User: The target is the serotonin and histamine binding protein of Rhipicephalinae ticks: MKMQVVLLLTFVSAALATQAETTSAKAGENPLWAHEELLGKYQDAWKSIDQGVSVTYVLAKTTYENDTGSWGSQFKCLQVQEIERKEEDYTVTSVFTFRNASSPIKYYNVTETVKAVFQYGYKNIRNAIEYQVGGGLNITDTLIFTDGELCDVFYVPNADQGCELWVKKSHYKHVPDYCTFVFNVFCAKDRKTYDIFNEECVYNGEPWL

The starting design is a 69-residue minibinder: TFVEKLLALLEIAKKSDLTALEVLAGILDVLVKRIDKDPVFDDKEKKVLKQLSKTIDKMEKKQKKKKKK

Folding the sequences together gives this model.
Amino acid sequence: MKMQVVLLLTFVSAALATQAETTSAKAGENPLWAHEELLGKYQDAWKSIDQGVSVTYVLAKTTYENDTGSWGSQFKCLQVQEIERKEEDYTVTSVFTFRNASSPIKYYNVTETVKAVFQYGYKNIRNAIEYQVGGGLNITDTLIFTDGELCDVFYVPNADQGCELWVKKSHYKHVPDYCTFVFNVFCAKDRKTYDIFNEECVYNGEPWL
Amino acid sequence: TFVEKLLALLEIAKKSDLTALEVLAGILDVLVKRIDKDPVFDDKEKKVLKQLSKTIDKMEKKQKKKKKK
């Protein structure tokens, strides 16, 4: 108890100092792709998550295999569809559908509230999404790139510092080349990639028919 | 390899419309402006990225001229 209290106080002090230093040096310490003036036009997270209730996005590729806090181990066929929006709050409610090693045949359906937020000192473009996982833990994924229409690339720090390539379901066999390029350059340079959504996911019925 | 993925992008760019070329050129321009300080890329990769950016910029500008005519 005595040593635990000391560690907690030290940790809090370090966090405050880190916050101040981050503010002073933000431009020099951001990831290569986190630059609002140059890339913010491709990083509007609200446009990425508010696609309408008739649109489904699928996860085409990742640079990580497991996300125990979200989708589980060796997950496949992950897709998302918006069911509700609150534009005044920059929030959507979306249903995520997937399979994993614990349920390789039967699909999970998970409903999440997803909010567009600012990250890396952005002031004008909400470049990230925030959502809760089991137990009320907030997760923030940052949008590296979106074309606003067909595809997105996300940085997912809680999934092994990995990335995700999302595409509109209608184009899962024809991912725009510029999105694949962004994924390869910023995320997959020296990392194994995993195909998540493929033809096996659509051949015998949709997870929410 | 990563260099092979970069060179394959050139073939894709040759078949791309103006909208796709504008996106590629924009991304590459930002990448090249910031690449020399990035420890992730080696010297060969940096050289290929810079050459790719120049080539795609030329393709974009050429296609823009055709569209205005």

Where do they meet?

Expert: The binder's second helix lies along a largely hydrophobic patch that includes target Phe145, Tyr178, Phe181 and Phe186, with target Leu32, Asp177 and Lys189 around it. All structures here are computed, and each effect on binding comes from a calculated assessment of the interface, not from measurement. Each variant is compared with its parent, the best design so far.

User: Binder Val23, in the second helix, rests against target Phe145 and Tyr178. What does V23I do?

Expert: It is predicted to boost binding greatly, and this variant becomes the parent. Ile23 touches the same rings, so its extra methyl group probably fills the space beside them more completely.

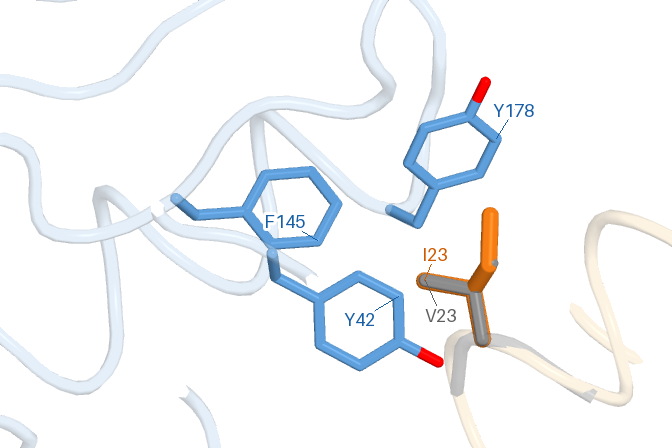
V23I, with the old side chain gray, the new one orange, and target Tyr42, Phe145 and Tyr178 blue. These views use one predicted model apiece and draw its polar contacts as dashes; some don't hold up in repeat predictions, and the text doesn't count them.

User: What about L24D with D38S? Binder Leu24 lies against target Tyr178 and Phe181, while Asp38, in a binder loop, grazes target Leu32.

Expert: The pair comes out far behind in the prediction and is dropped. No reliable pose emerges. A carboxylate against aromatic rings is plausibly costly, but the two changes cannot be separated here.

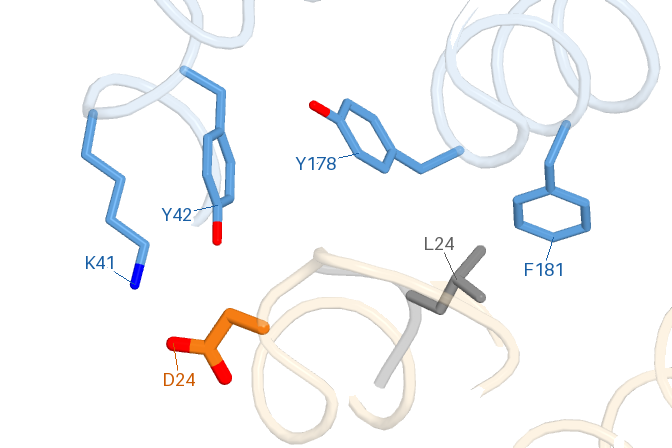
L24D, with the variant laid onto the parent's pose, near target Lys41, Tyr42, Tyr178 and Phe181.

User: Binder Ile23 meets target Phe145 and Tyr178. Binder Arg34 touches target Leu32 and His35 and hydrogen-bonds to the Leu32 backbone. How do I23Q and R34W fare together?

Expert: They make a much poorer predicted binder, so the parent stays. The variant cannot be placed with confidence. Glutamine may be too polar for the aromatic patch, or tryptophan may be a poor substitute for arginine.

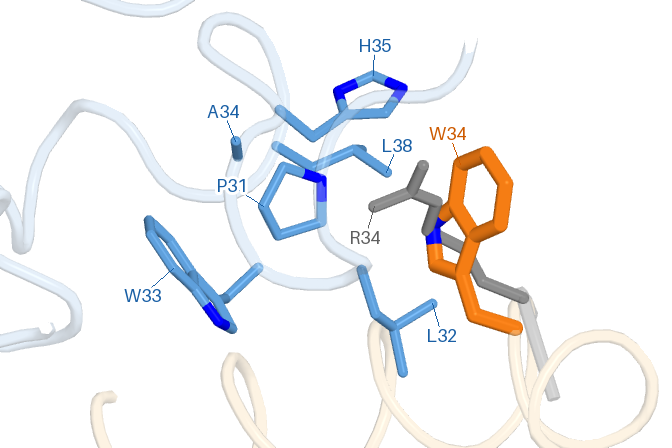
R34W beside target Pro31, Leu32, Trp33 and His35.

User: And D38I alone, where the binder's aspartate only brushes target Leu32?

Expert: The modelled interface deteriorates sharply, leaving no dependable pose, and the change is discarded. So light a contact does not explain the loss. Aspartate may help shape the binder's loop in a way that branched, nonpolar isoleucine cannot.

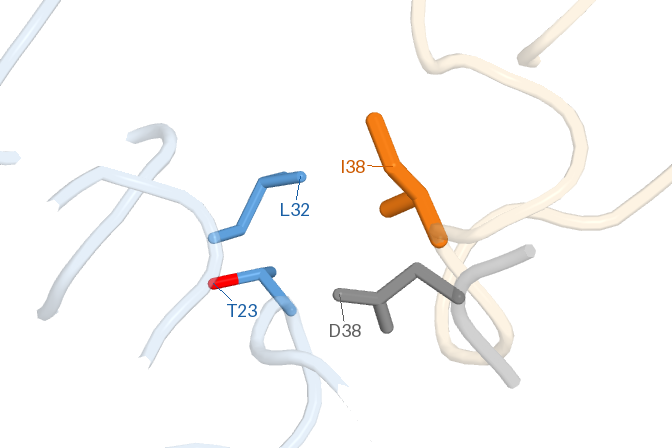
D38I with target Thr23 and Leu32.

User: Binder Ile27 sits among target Tyr42, Phe145, Phe181, Val182 and Phe186. What happens with I27F?

Expert: It is expected to reduce affinity, so isoleucine stays. Phe27 reaches target Leu39 but loses Phe181, and binder Leu31 loses target Val185. The ring may be too bulky to fit without disturbing nearby packing.

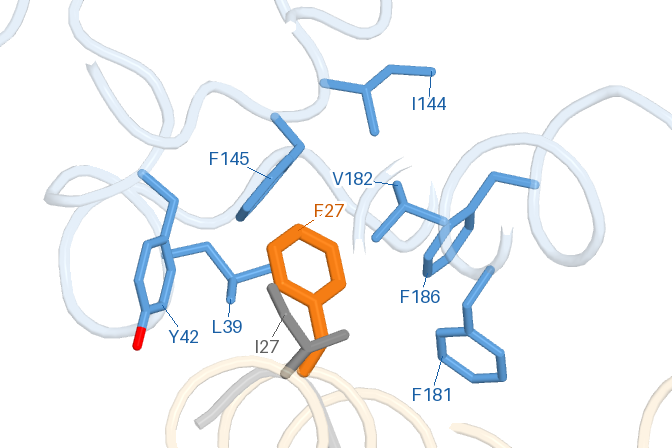
I27F among target Leu39, Tyr42, Phe145, Phe181, Val182 and Phe186.

User: Binder Ala20 touches target Tyr178, and binder Asp38 skims target Leu32. What of A20M with D38E?

Expert: This variant falls far behind in the prediction and is set aside. Met20 still meets target Tyr178 and Glu38 rests on target Leu32, but binder Ile27 loses target Tyr42. Methionine may crowd the interface, or the longer acid may unsettle the loop.

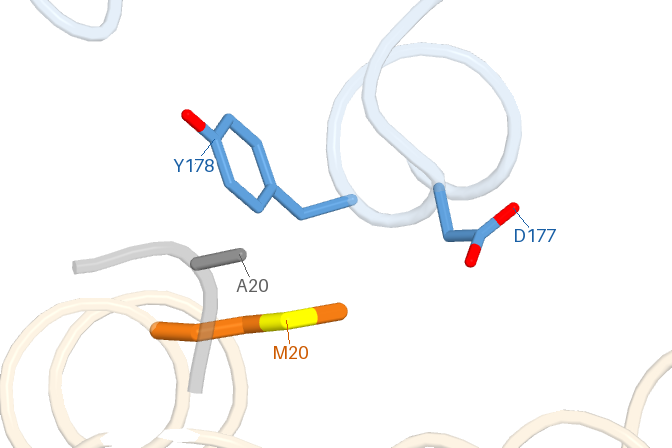
A20M beside target Asp177 and Tyr178.

User: In the binder's first helix, Ile12 leans on target Asp177. Does I12L matter?

Expert: Predicted binding is essentially unchanged, and the parent keeps isoleucine. Leu12 makes the same contact, suggesting that the exact branching matters little here.

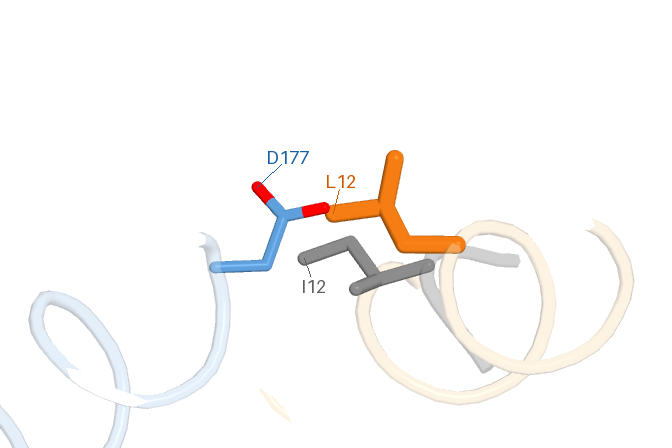
I12L next to target Asp177.

User: Gly26, in the binder's second helix, has no consistent target contact. What does G26D do?

Expert: The modelled interface improves, and the change is carried forward. Asp26 forms a salt bridge with target Lys41, and both hydrogen-bonds to and rests against target Tyr42. These gains apparently outweigh some lost packing, as binder Ile27 leaves target Tyr42 and Phe145, and binder Leu31 leaves target Leu32.

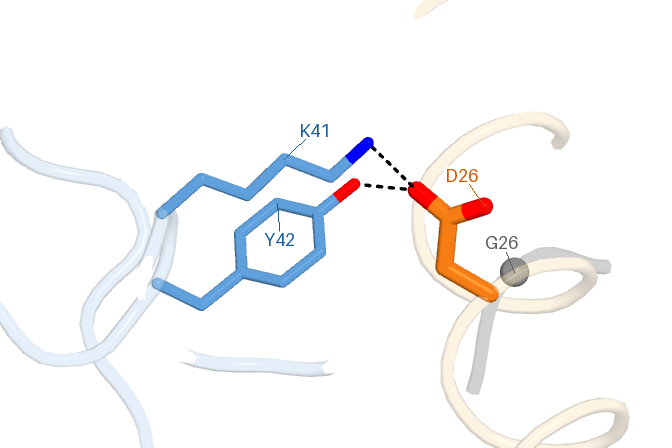
G26D with target Lys41 and Tyr42.

User: Binder Leu31 now lies on target Val185 and Phe186, and binder Asp38 on target Leu32. How about L31H with D38N?

Expert: Together they are predicted to diminish binding severely, and neither is kept. There is no trustworthy pose to inspect. Histidine may suit the hydrophobic surface badly, but every variant replacing Asp38 so far fares very poorly, so either change could be responsible.

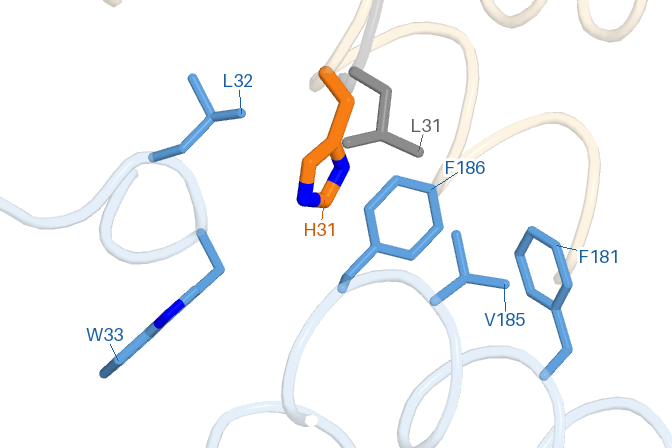
L31H near target Leu32, Trp33, Phe181, Val185 and Phe186.

User: Binder Leu28 contacts target Phe181. What is the effect of L28Q?

Expert: The variant is a poorer predicted binder, so leucine remains. Gln28 still reaches target Phe181, but a polar amide is probably a less suitable partner for that ring.

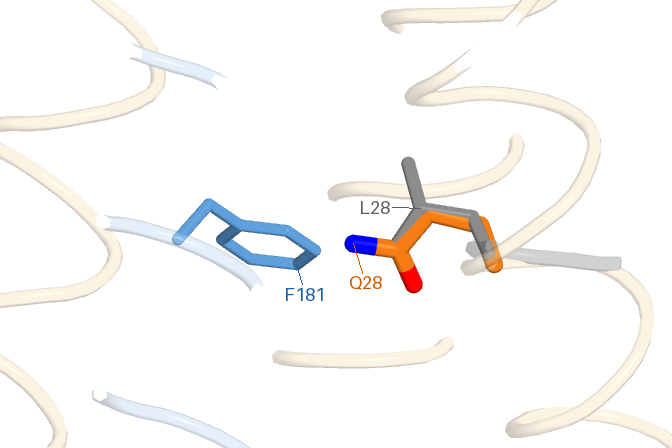
L28Q beside target Phe181.

User: Suppose I12L comes with E45H. Binder Ile12 touches target Asp177, and Glu45, in the binder's third helix, forms a salt bridge with target Lys189.

Expert: That is expected to reduce affinity greatly, and the parent stands. Leu12 keeps its contact, but His45 finds no steady partner and the pose shifts. Binder Phe2 loses target Val185 and Lys189, and binder Leu24 loses target Tyr178, though binder Arg34 gains a hydrogen bond to the backbone of target Asn30. Since I12L alone is neutral on an earlier parent, E45H and the missing salt bridge are the likelier cause.

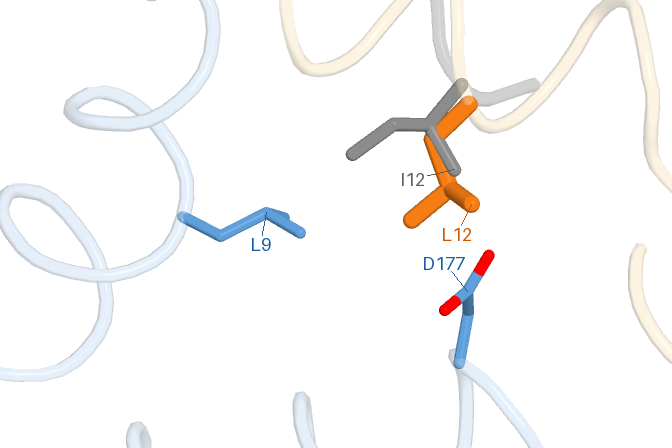
I12L, with the old binder laid onto the new pose, near target Leu9 and Asp177.

User: What about F2L with R34G? Binder Phe2 rests on target Val185 and Lys189. Binder Arg34 hydrogen-bonds to the backbone of target Pro31 and Leu32, and touches Leu32 and His35.

Expert: The modelled interface deteriorates, and both changes are dropped. Leu2 keeps the same partners, while Gly34 hardly reaches target Leu32. Binder Lys5 and Leu6 pick up target Asn184 and Phe181 respectively, and binder Phe41 loses target Val185. Removing arginine's contacts, loosening the helix with glycine and shrinking residue 2 could each contribute.

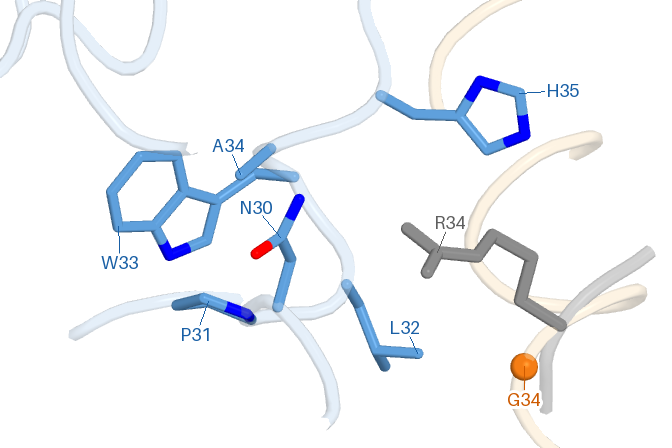
R34G beside the target stretch from Asn30 to His35.

User: Binder Ile12 meets target Asp177, and binder Ile23 sits against target Tyr42, Phe145 and Tyr178. How does I12R with I23L compare?

Expert: It comes out behind in the prediction and is not adopted. Yet Arg12 adds a salt bridge to target Asp177, Leu23 keeps the same neighbours, and binder Leu6 and Ile27 gain target Phe181 and Phe145 respectively. The contacts do not explain the result. Leucine may fit the rings less snugly, but neither change is isolated.

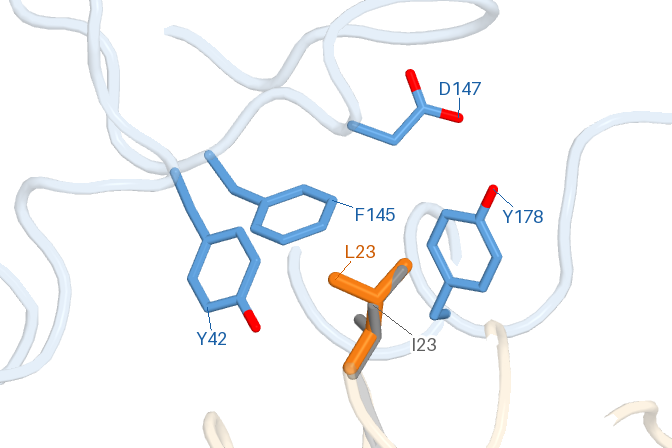
I23L, with the old binder laid onto the new pose, among target Tyr42, Phe145, Asp147 and Tyr178.

User: Binder Thr1 has no lasting target contact, and binder Leu24 lies on target Tyr178 and Phe181. What do T1S and L24Y do?

Expert: They are expected to enhance affinity, and both enter the parent. Tyr24 keeps those aromatic contacts and adds a hydrogen bond to the backbone of target Tyr178, while Ser1 remains unengaged. Binder Ile27 gains target Leu39, whereas binder Arg34 and Phe41 lose target His35 and Val185 respectively. Tyrosine's combination of ring and hydroxyl is a plausible explanation, though a contribution from T1S cannot be excluded.

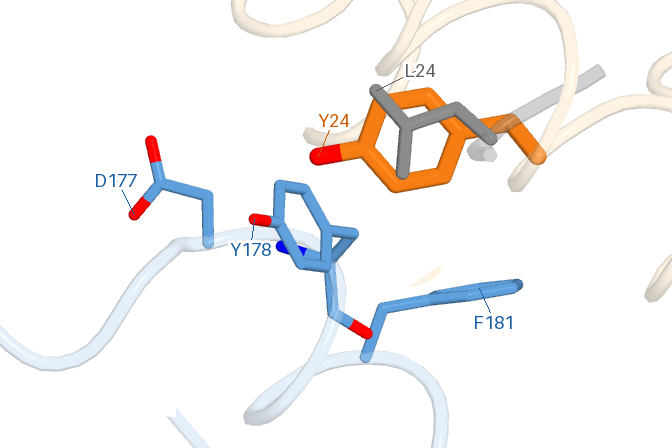
L24Y with target Asp177, Tyr178 and Phe181.

User: Gln63, in the binder's third helix, has no steady partner on the target. What about Q63T?

Expert: The prediction is about level with the parent, which stays. Thr63 also makes no stable contact, probably because it lies away from the interface. Binder Arg34 regains target His35 without evident benefit.

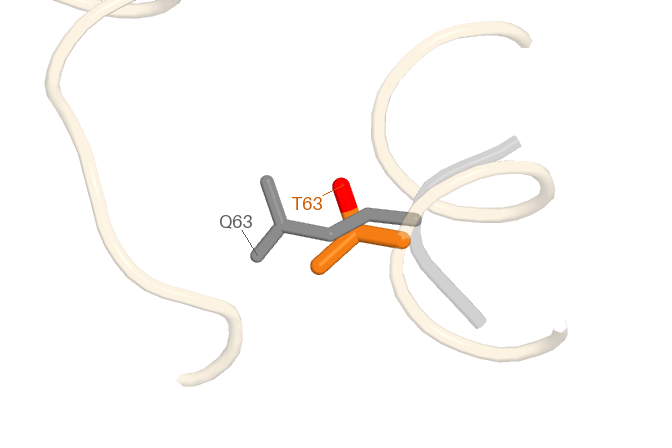
Q63T, with no target residue close enough to draw.

User: Binder Arg34 now hydrogen-bonds to the backbone of target Asn30, Pro31 and Leu32, and leans on Leu32. What does R34W do by itself?

Expert: Expected affinity is about the same, and arginine is retained. Trp34 lies against target Leu32 and His35, and binder Lys33 gains target Leu38, so packing may compensate for the lost hydrogen bonds. This points to I23Q as the likelier problem in the earlier pair, although the parents differ.

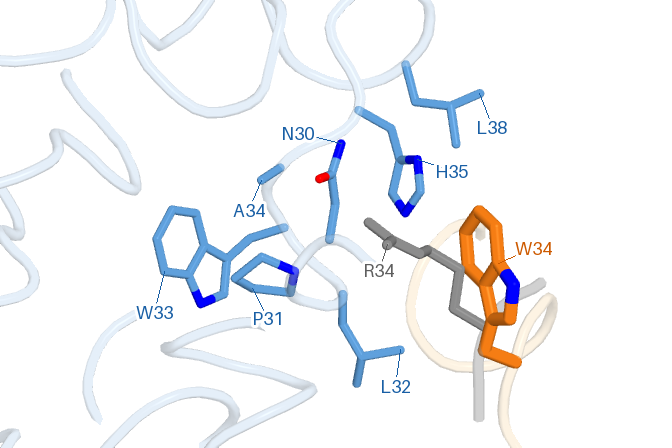
R34W near target Asn30, Pro31, Leu32, His35 and Leu38.

User: And A20W, where the binder's alanine touches target Tyr178?

Expert: It is predicted to diminish binding, so alanine stays. Trp20 reaches target Pro176 and Asp177 as well as Tyr178, but wider contact need not mean a better fit. The position probably has little room, which is also consistent with the variant containing A20M.

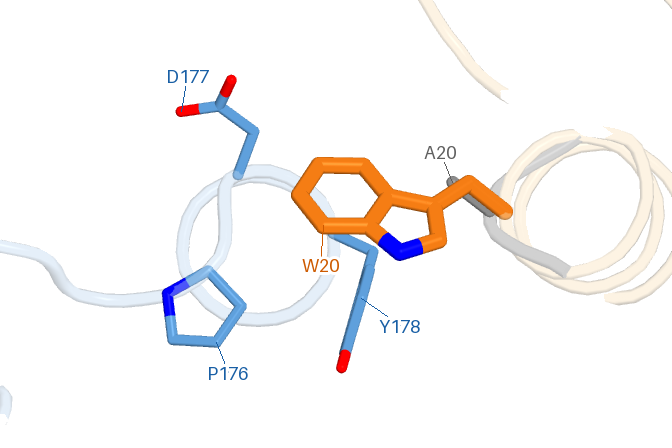
A20W beside target Pro176, Asp177 and Tyr178.

User: Which design is best overall?

Expert: The one carrying T1S, V23I, L24Y and G26D. It is a far better predicted binder than the starting design, and its interface is modelled with confidence.

Its sequence is: SFVEKLLALLEIAKKSDLTALEIYADILDVLVKRIDKDPVFDDKEKKVLKQLSKTIDKMEKKQKKKKKK

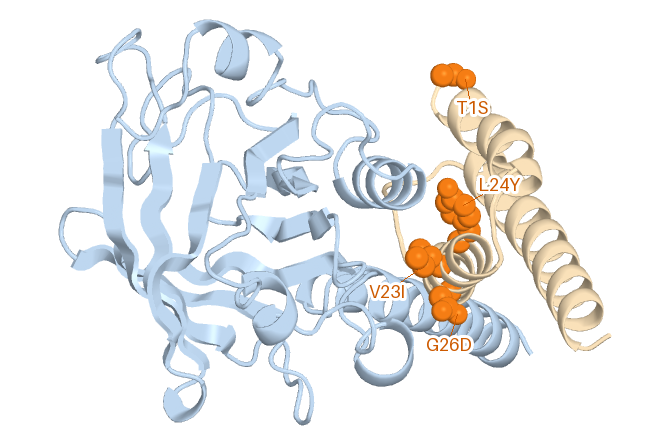
The final complex, with the target pale blue, the binder pale orange, and side chains that differ from the start as orange spheres.

User: What does this target want from a binder?

Expert: The predictions favor a closely fitted hydrophobic face on the binder's second helix. That means isoleucine at 23 against target Tyr42, Phe145 and Tyr178, aliphatic side chains at 27 and 28 against target Phe181, and a small residue at 20. Binder Val30 and Leu31 extend this face, though neither is varied alone.

Polar partners are favored around that core: binder Asp26 for target Lys41 and Tyr42, probably binder Tyr24 for the ring and backbone of target Tyr178, and probably binder Glu45 for target Lys189. Binder position 34 accepts arginine or tryptophan, and position 12 isoleucine or leucine.

In the binder, the predictions argue against large rings at 20 or 27, glutamine at 28, and replacing Asp38, despite its modest contact. Polar replacements at 23 or 31, aspartate at 24 and glycine at 34 also look unfavorable, but that evidence comes only from paired changes.